Biochemist: The target is ferredoxin from a Flavobacteriaceae bacterium: MKSNELDISLKIVDRKGNVHIVDAPIDMGLNLMDIVRMYDLAPDGTIGVCGGIAMCASCQCYILSSHKLLDKSDEEEAMLGDVIEVKRNSRLACQIQINSELEGLAIELAPAELD

The starting minibinder is: PSRAERLREAFELLMRFVRWVRRRKKKGKKIPEKKAFSIFRRLMFRLGLSPEEAERFLELFRKKLAQQ

Structural biologist: All structures and binding effects here are computed predictions, not measurements.

Biochemist: What does the binder edit Arg16Trp do to binding?

Structural biologist: Decline, and a large one is predicted. Arg16, on the binder's first helix, rests against the target's Asp27 and hydrogen-bonds to its backbone. The tryptophan variant cannot be placed reliably, so its contacts offer no explanation.

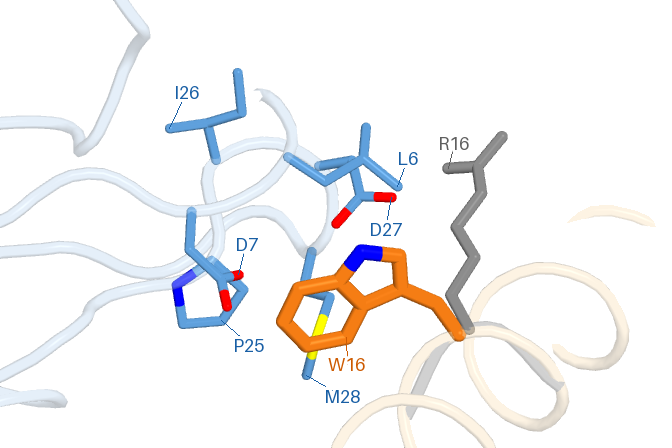
Arg16Trp overlaid on the earlier pose near target Asp27 and Met28, with the old side chain gray, the new one orange and target residues blue. Throughout, dashed lines are the polar contacts of just the one model drawn; some don't hold up in repeat predictions, and the text doesn't count them.

Biochemist: Is binding preserved, improved or reduced after Leu13Tyr + Arg24Trp + Pro32Arg?

Structural biologist: Reduced, in the prediction. On the first helix, Tyr13 still touches target Met28, while Trp24 lies against target Val22 and Tyr39 but gives up arginine's salt bridge to Asp23. In the binder's loop, Arg32 gains bridges to target Asp40 and Asp44. No single edit can be blamed.

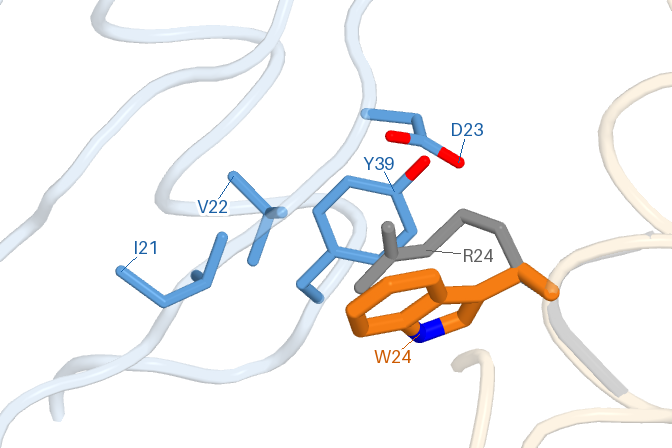
Arg24Trp near target Val22, Asp23 and Tyr39, with the old binder overlaid on the new pose.

Biochemist: Is Lys35Asn harmful or helpful to the complex?

Structural biologist: Helpful, with a large predicted gain. Lys35, on the second helix, forms salt bridges with target Asp40 and Asp44. The shorter asparagine hydrogen-bonds to Asp40 and the target backbone at Arg37 and Met38, and nestles against Met38. It may let the binder sit closer, since binder Phe17 and Ile31 gain contacts too. This becomes the current lead.

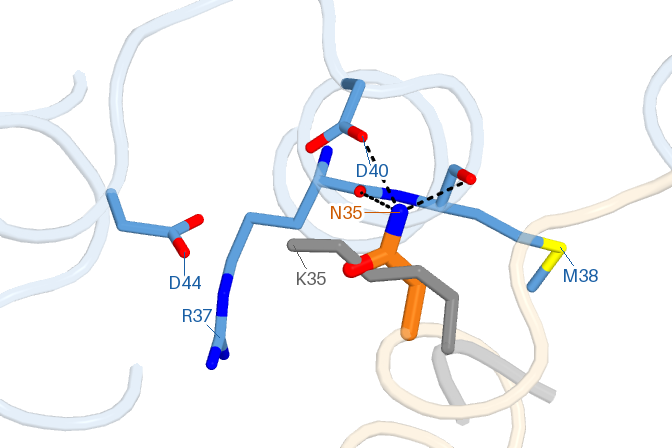
Lys35Asn with target Arg37, Met38, Asp40 and Asp44.

Biochemist: Does Leu13Met + Arg16Leu leave binding intact?

Structural biologist: No, it is predicted to impair binding. Met13 keeps the contact with target Met28. Leu16 touches target Asp27, but its side chain cannot donate arginine's hydrogen bond. That may contribute, though the trial doesn't separate the edits.

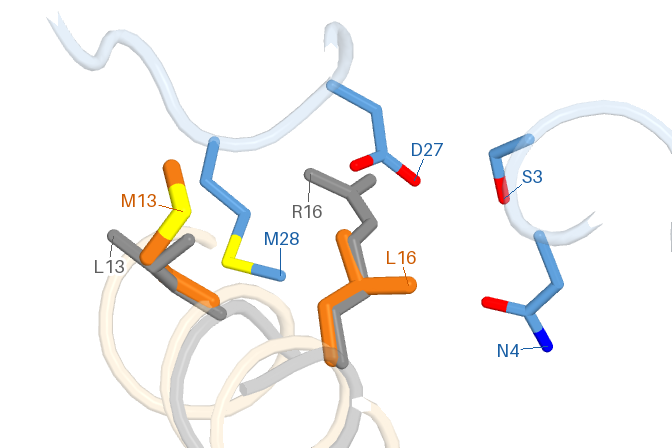
Leu13Met + Arg16Leu near target Asp27 and Met28.

Biochemist: Is Trp20His + Arg23Asp + Arg42Met predicted to bind more strongly?

Structural biologist: No, it is expected to bind more weakly. On the first helix, His20 touches target Pro25 and Met28 but lacks tryptophan's contacts with Asp7, Met38 and Tyr39. The binder's new Asp23 finds no stable partner, and Met42, on the second helix, touches target Asp34 without the former salt bridge. Any of these could matter.

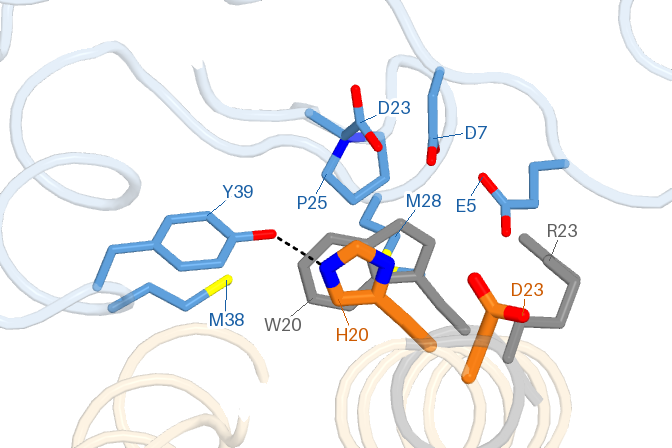
Trp20His + Arg23Asp near target Asp7, Pro25, Met28 and Met38.

Biochemist: What about Arg16Glu + Arg23Val + Arg24Lys? Worth it?

Structural biologist: Not for binding; little change is expected. Glu16 loses the backbone hydrogen bond and puts a negative charge beside target Asp27, while Val23 makes no lasting contact. Lys24 bridges to both Asp7 and Asp23 of the target, which might compensate. The current lead still carries only Lys35Asn.

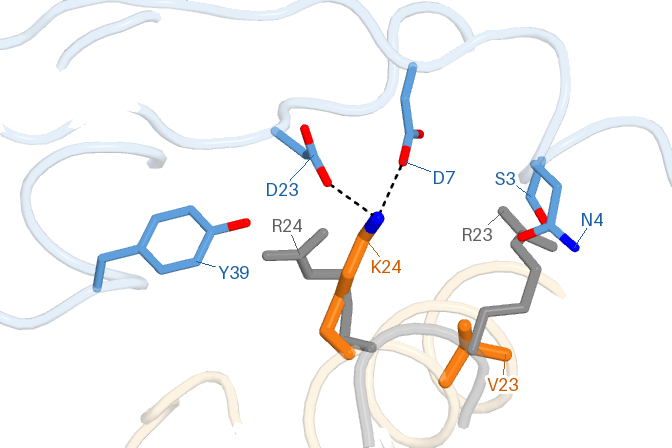
Arg23Val + Arg24Lys near target Asp7, Asp23 and Tyr39.

Biochemist: Sum up the binding consequence of Phe17Met + Asn35Ala.

Structural biologist: A steep predicted decline. Met17, on the first helix, keeps phenylalanine's contact with target Met28 but not Met38. Ala35 touches Met38 without asparagine's hydrogen bonds, and binder Ile31 comes away from target Met38 and Tyr39. That whole patch seems to loosen, through either edit or both.

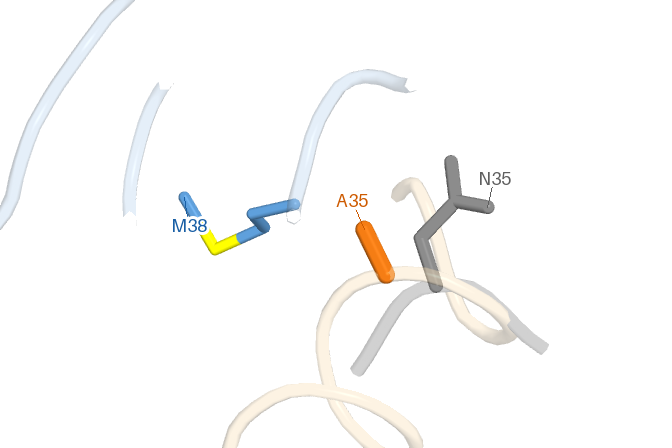
Asn35Ala beside target Met38, with the old binder overlaid on the new pose.

Biochemist: Does Trp20Phe + Ile31Leu preserve, improve or reduce binding?

Structural biologist: It improves predicted binding. Phe20 gives up tryptophan's hydrogen bond to target Asp7 but lies against Asp7, Asp23, Ala24, Pro25 and Met38. In the loop, Leu31 covers target Met38 and Tyr39 as isoleucine does. The smaller ring may fit better, though neither edit is tested alone. Both join the current lead.

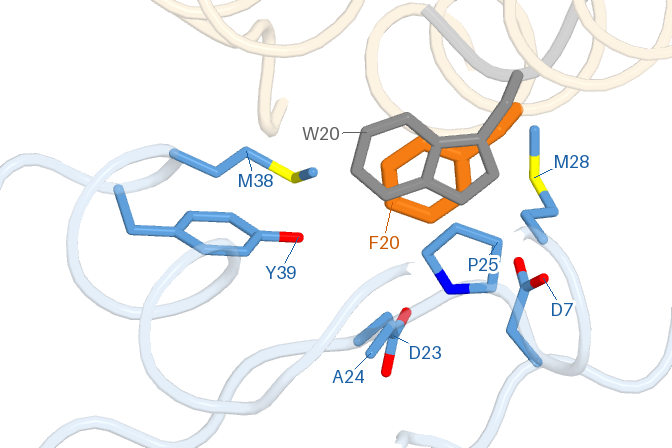
Trp20Phe among target Asp7, Asp23, Ala24, Pro25 and Met38.

Biochemist: Does Phe20His help or harm the complex?

Structural biologist: It harms it badly in the prediction. Phe20 covers target Pro25 and Met38, and no dependable arrangement emerges with histidine. A smaller, more polar ring plausibly suits those nonpolar side chains poorly, which also fits the earlier trial containing His20.

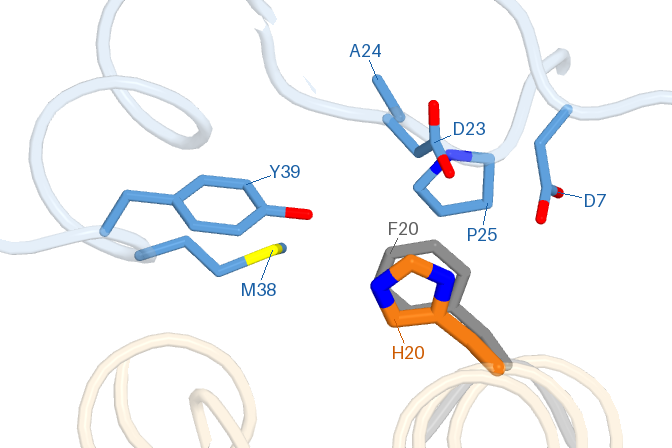
Phe20His overlaid on the earlier pose near target Asp7, Pro25 and Met38.

Biochemist: Is binding left intact by Leu31Phe?

Structural biologist: No, modelled binding falls sharply. Phe31 keeps leucine's contact with target Met38 but loses Tyr39, and binder Phe20 slips off target Ala24 and Met38. The bulkier, rigid ring may disturb the neighbouring packing.

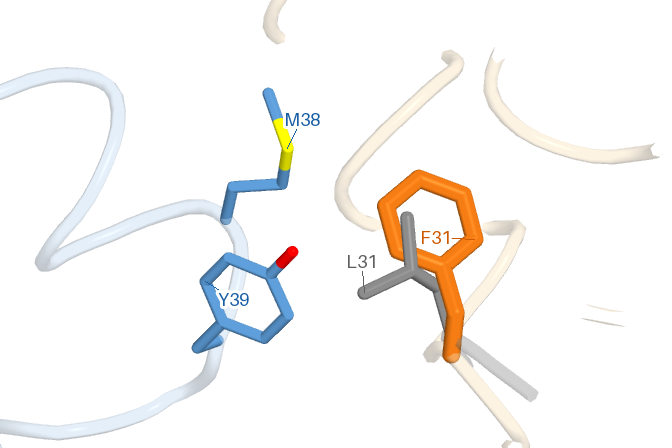
Leu31Phe with target Met38 and Tyr39.

Biochemist: Should the Asn35Lys variant bind more strongly?

Structural biologist: No, it is predicted to bind far more weakly. Lysine recovers its salt bridges to target Asp40 and Asp44 but loses asparagine's packing and backbone hydrogen bond at Met38. This mirrors the earlier swap and suggests that close fit matters more here than charge pairing.

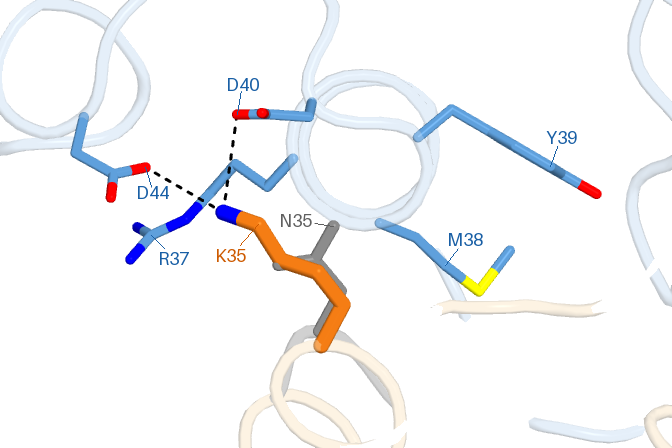
Asn35Lys with target Met38, Asp40 and Asp44.

Biochemist: Would Phe20Met + Arg42Asn be worthwhile?

Structural biologist: Probably not; binding is predicted to fall. Met20 retains target Pro25 and Met38 but not the ring's other partners. Asn42 trades the bridge to target Asp34 for contact with Gly51 and Ile53, including a hydrogen bond to the Gly51 backbone. Either loss could be responsible.

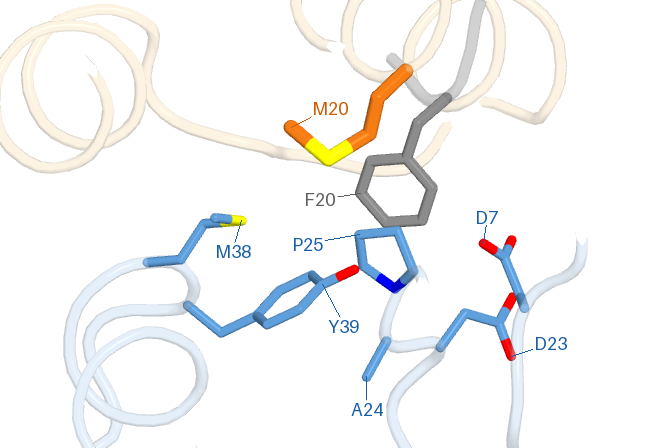
Phe20Met near target Asp7, Ala24, Pro25 and Met38.

Biochemist: Give me a brief verdict on Arg16Gln.

Structural biologist: A predicted decline. In the current lead, Arg16 hydrogen-bonds to the target backbone at Ile26 and Asp27 and touches Met28. Glutamine merely rests against Asp27. Arginine's reach and multiple donors probably help, although the Glu16 combination suggests that other edits can offset their loss.

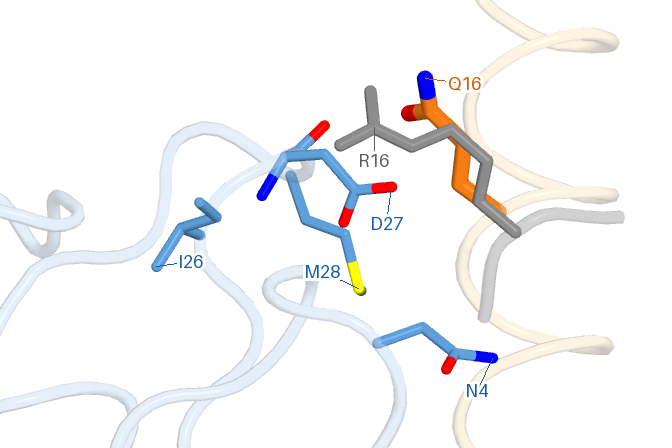
Arg16Gln near target Ile26, Asp27 and Met28.

Biochemist: With Pro32Lys + Asn35Ala + Ala36Val, is binding preserved, improved or reduced?

Structural biologist: Improved, by prediction. Lys32 bridges to target Asp40 and Asp44 and forms a backbone-to-backbone hydrogen bond with Met38; unlike proline, it has a backbone NH to donate. Ala35 sheds asparagine's hydrogen bonds and leans on target Arg37, while Val36 brings a previously unengaged helix position against Met38. These neighbours may explain why alanine is tolerated this time, but their shares are unknown. All three edits enter the current lead.

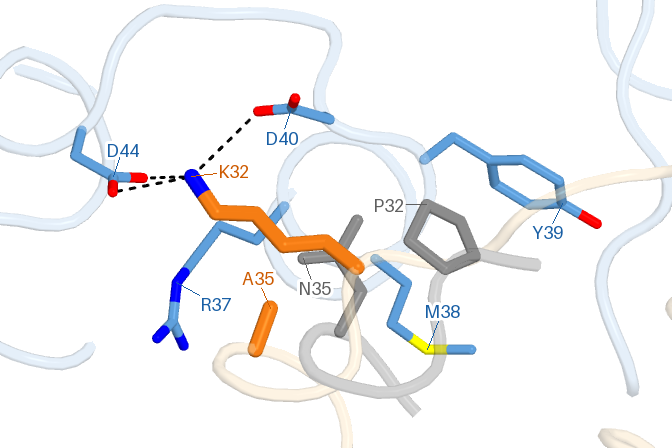
Pro32Lys + Asn35Ala with target Arg37, Met38, Asp40 and Asp44.

Biochemist: Is Ile39His helpful or harmful?

Structural biologist: Harmful, with a large predicted loss. Ile39, on the second helix, sits against target Asp34 and Met38. Histidine keeps both and adds hydrogen bonds to Asp34 and the backbone of Met28 and Gly29, yet binder Leu13, Arg16 and Phe20 each lose an interaction. The contacts don't clearly explain so large a drop; burying a polar ring may be costly.

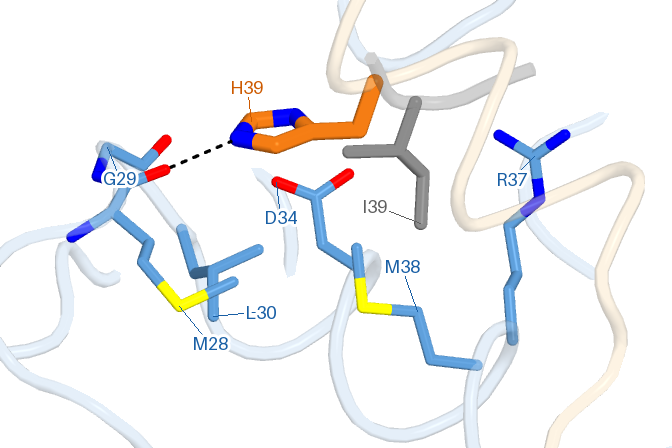
Ile39His among target Met28, Gly29, Leu30, Asp34 and Met38.

Biochemist: Does binding stay intact with Arg16His + Arg24Tyr?

Structural biologist: No, computed binding weakens. His16 only grazes the target, losing the hydrogen bond to Asp27. Tyr24 hydrogen-bonds to target Asp7 and the Ala24 backbone but cannot keep the salt bridge to Asp23. Removing two positive charges beside an acidic surface may outweigh the new contacts.

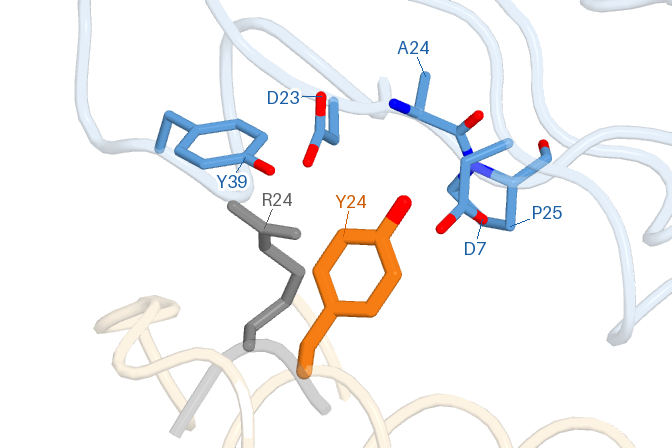
Arg24Tyr with target Asp7, Asp23, Ala24 and Pro25.

Biochemist: Is stronger binding predicted for Arg24Gln?

Structural biologist: No, predicted binding is comparable. Glutamine replaces the salt bridge to target Asp23 with hydrogen bonds to Asp23 and Tyr39, so a neutral polar partner seems sufficient here. The edit is not carried forward.

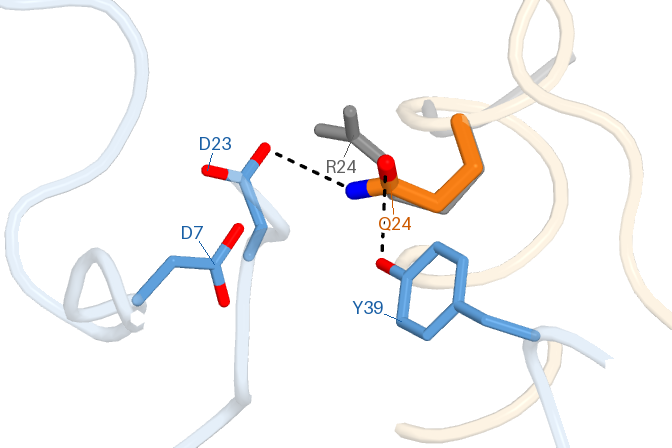
Arg24Gln with target Asp7, Asp23 and Tyr39.

Biochemist: Which design comes out best overall?

Structural biologist: The one carrying Trp20Phe + Ile31Leu + Pro32Lys + Lys35Ala + Ala36Val, which is predicted to bind far better than the start, with a confidently modelled interface.

Its sequence is: PSRAERLREAFELLMRFVRFVRRRKKKGKKLKEKAVFSIFRRLMFRLGLSPEEAERFLELFRKKLAQQ

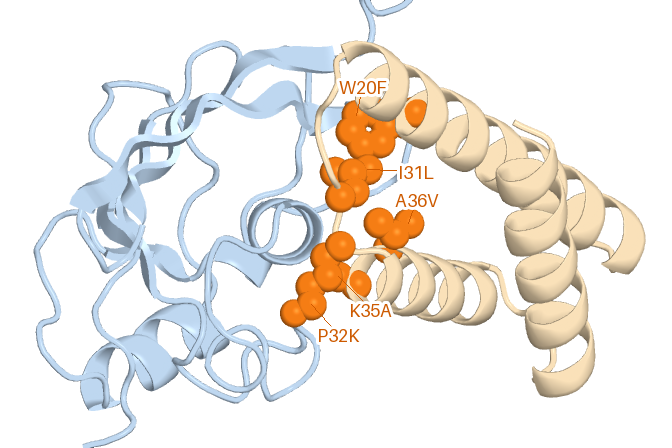
The final complex, with the target pale blue, the binder pale orange and side chains that differ from the start as orange spheres.

Biochemist: So what does this target want from a binder?

Structural biologist: The predictions favor snug nonpolar cover over the target's Pro25, Met28, Met38 and Tyr39, supplied by binder Leu13, Phe17, Phe20, Leu31, Val36 and Ile39. The clearest preferences are a nonpolar aromatic ring at 20 and branched aliphatic side chains at 31 and 39.

Around that core, they favor polar partners for an acidic rim: binder Arg16 at the target's Asp27 backbone, Lys32 at Asp40 and Asp44, and Arg42 at Asp34, though the evidence for the latter two comes only from combined edits. Binder position 24 accepts arginine or glutamine. Position 35 does best with something short, either asparagine or, alongside Lys32 and Val36, alanine.

They argue against tryptophan or glutamine at 16, histidine at 20 or 39, phenylalanine at 31 and lysine at 35. Extra salt bridges or hydrogen bonds do not reliably improve predicted binding when the surrounding fit suffers.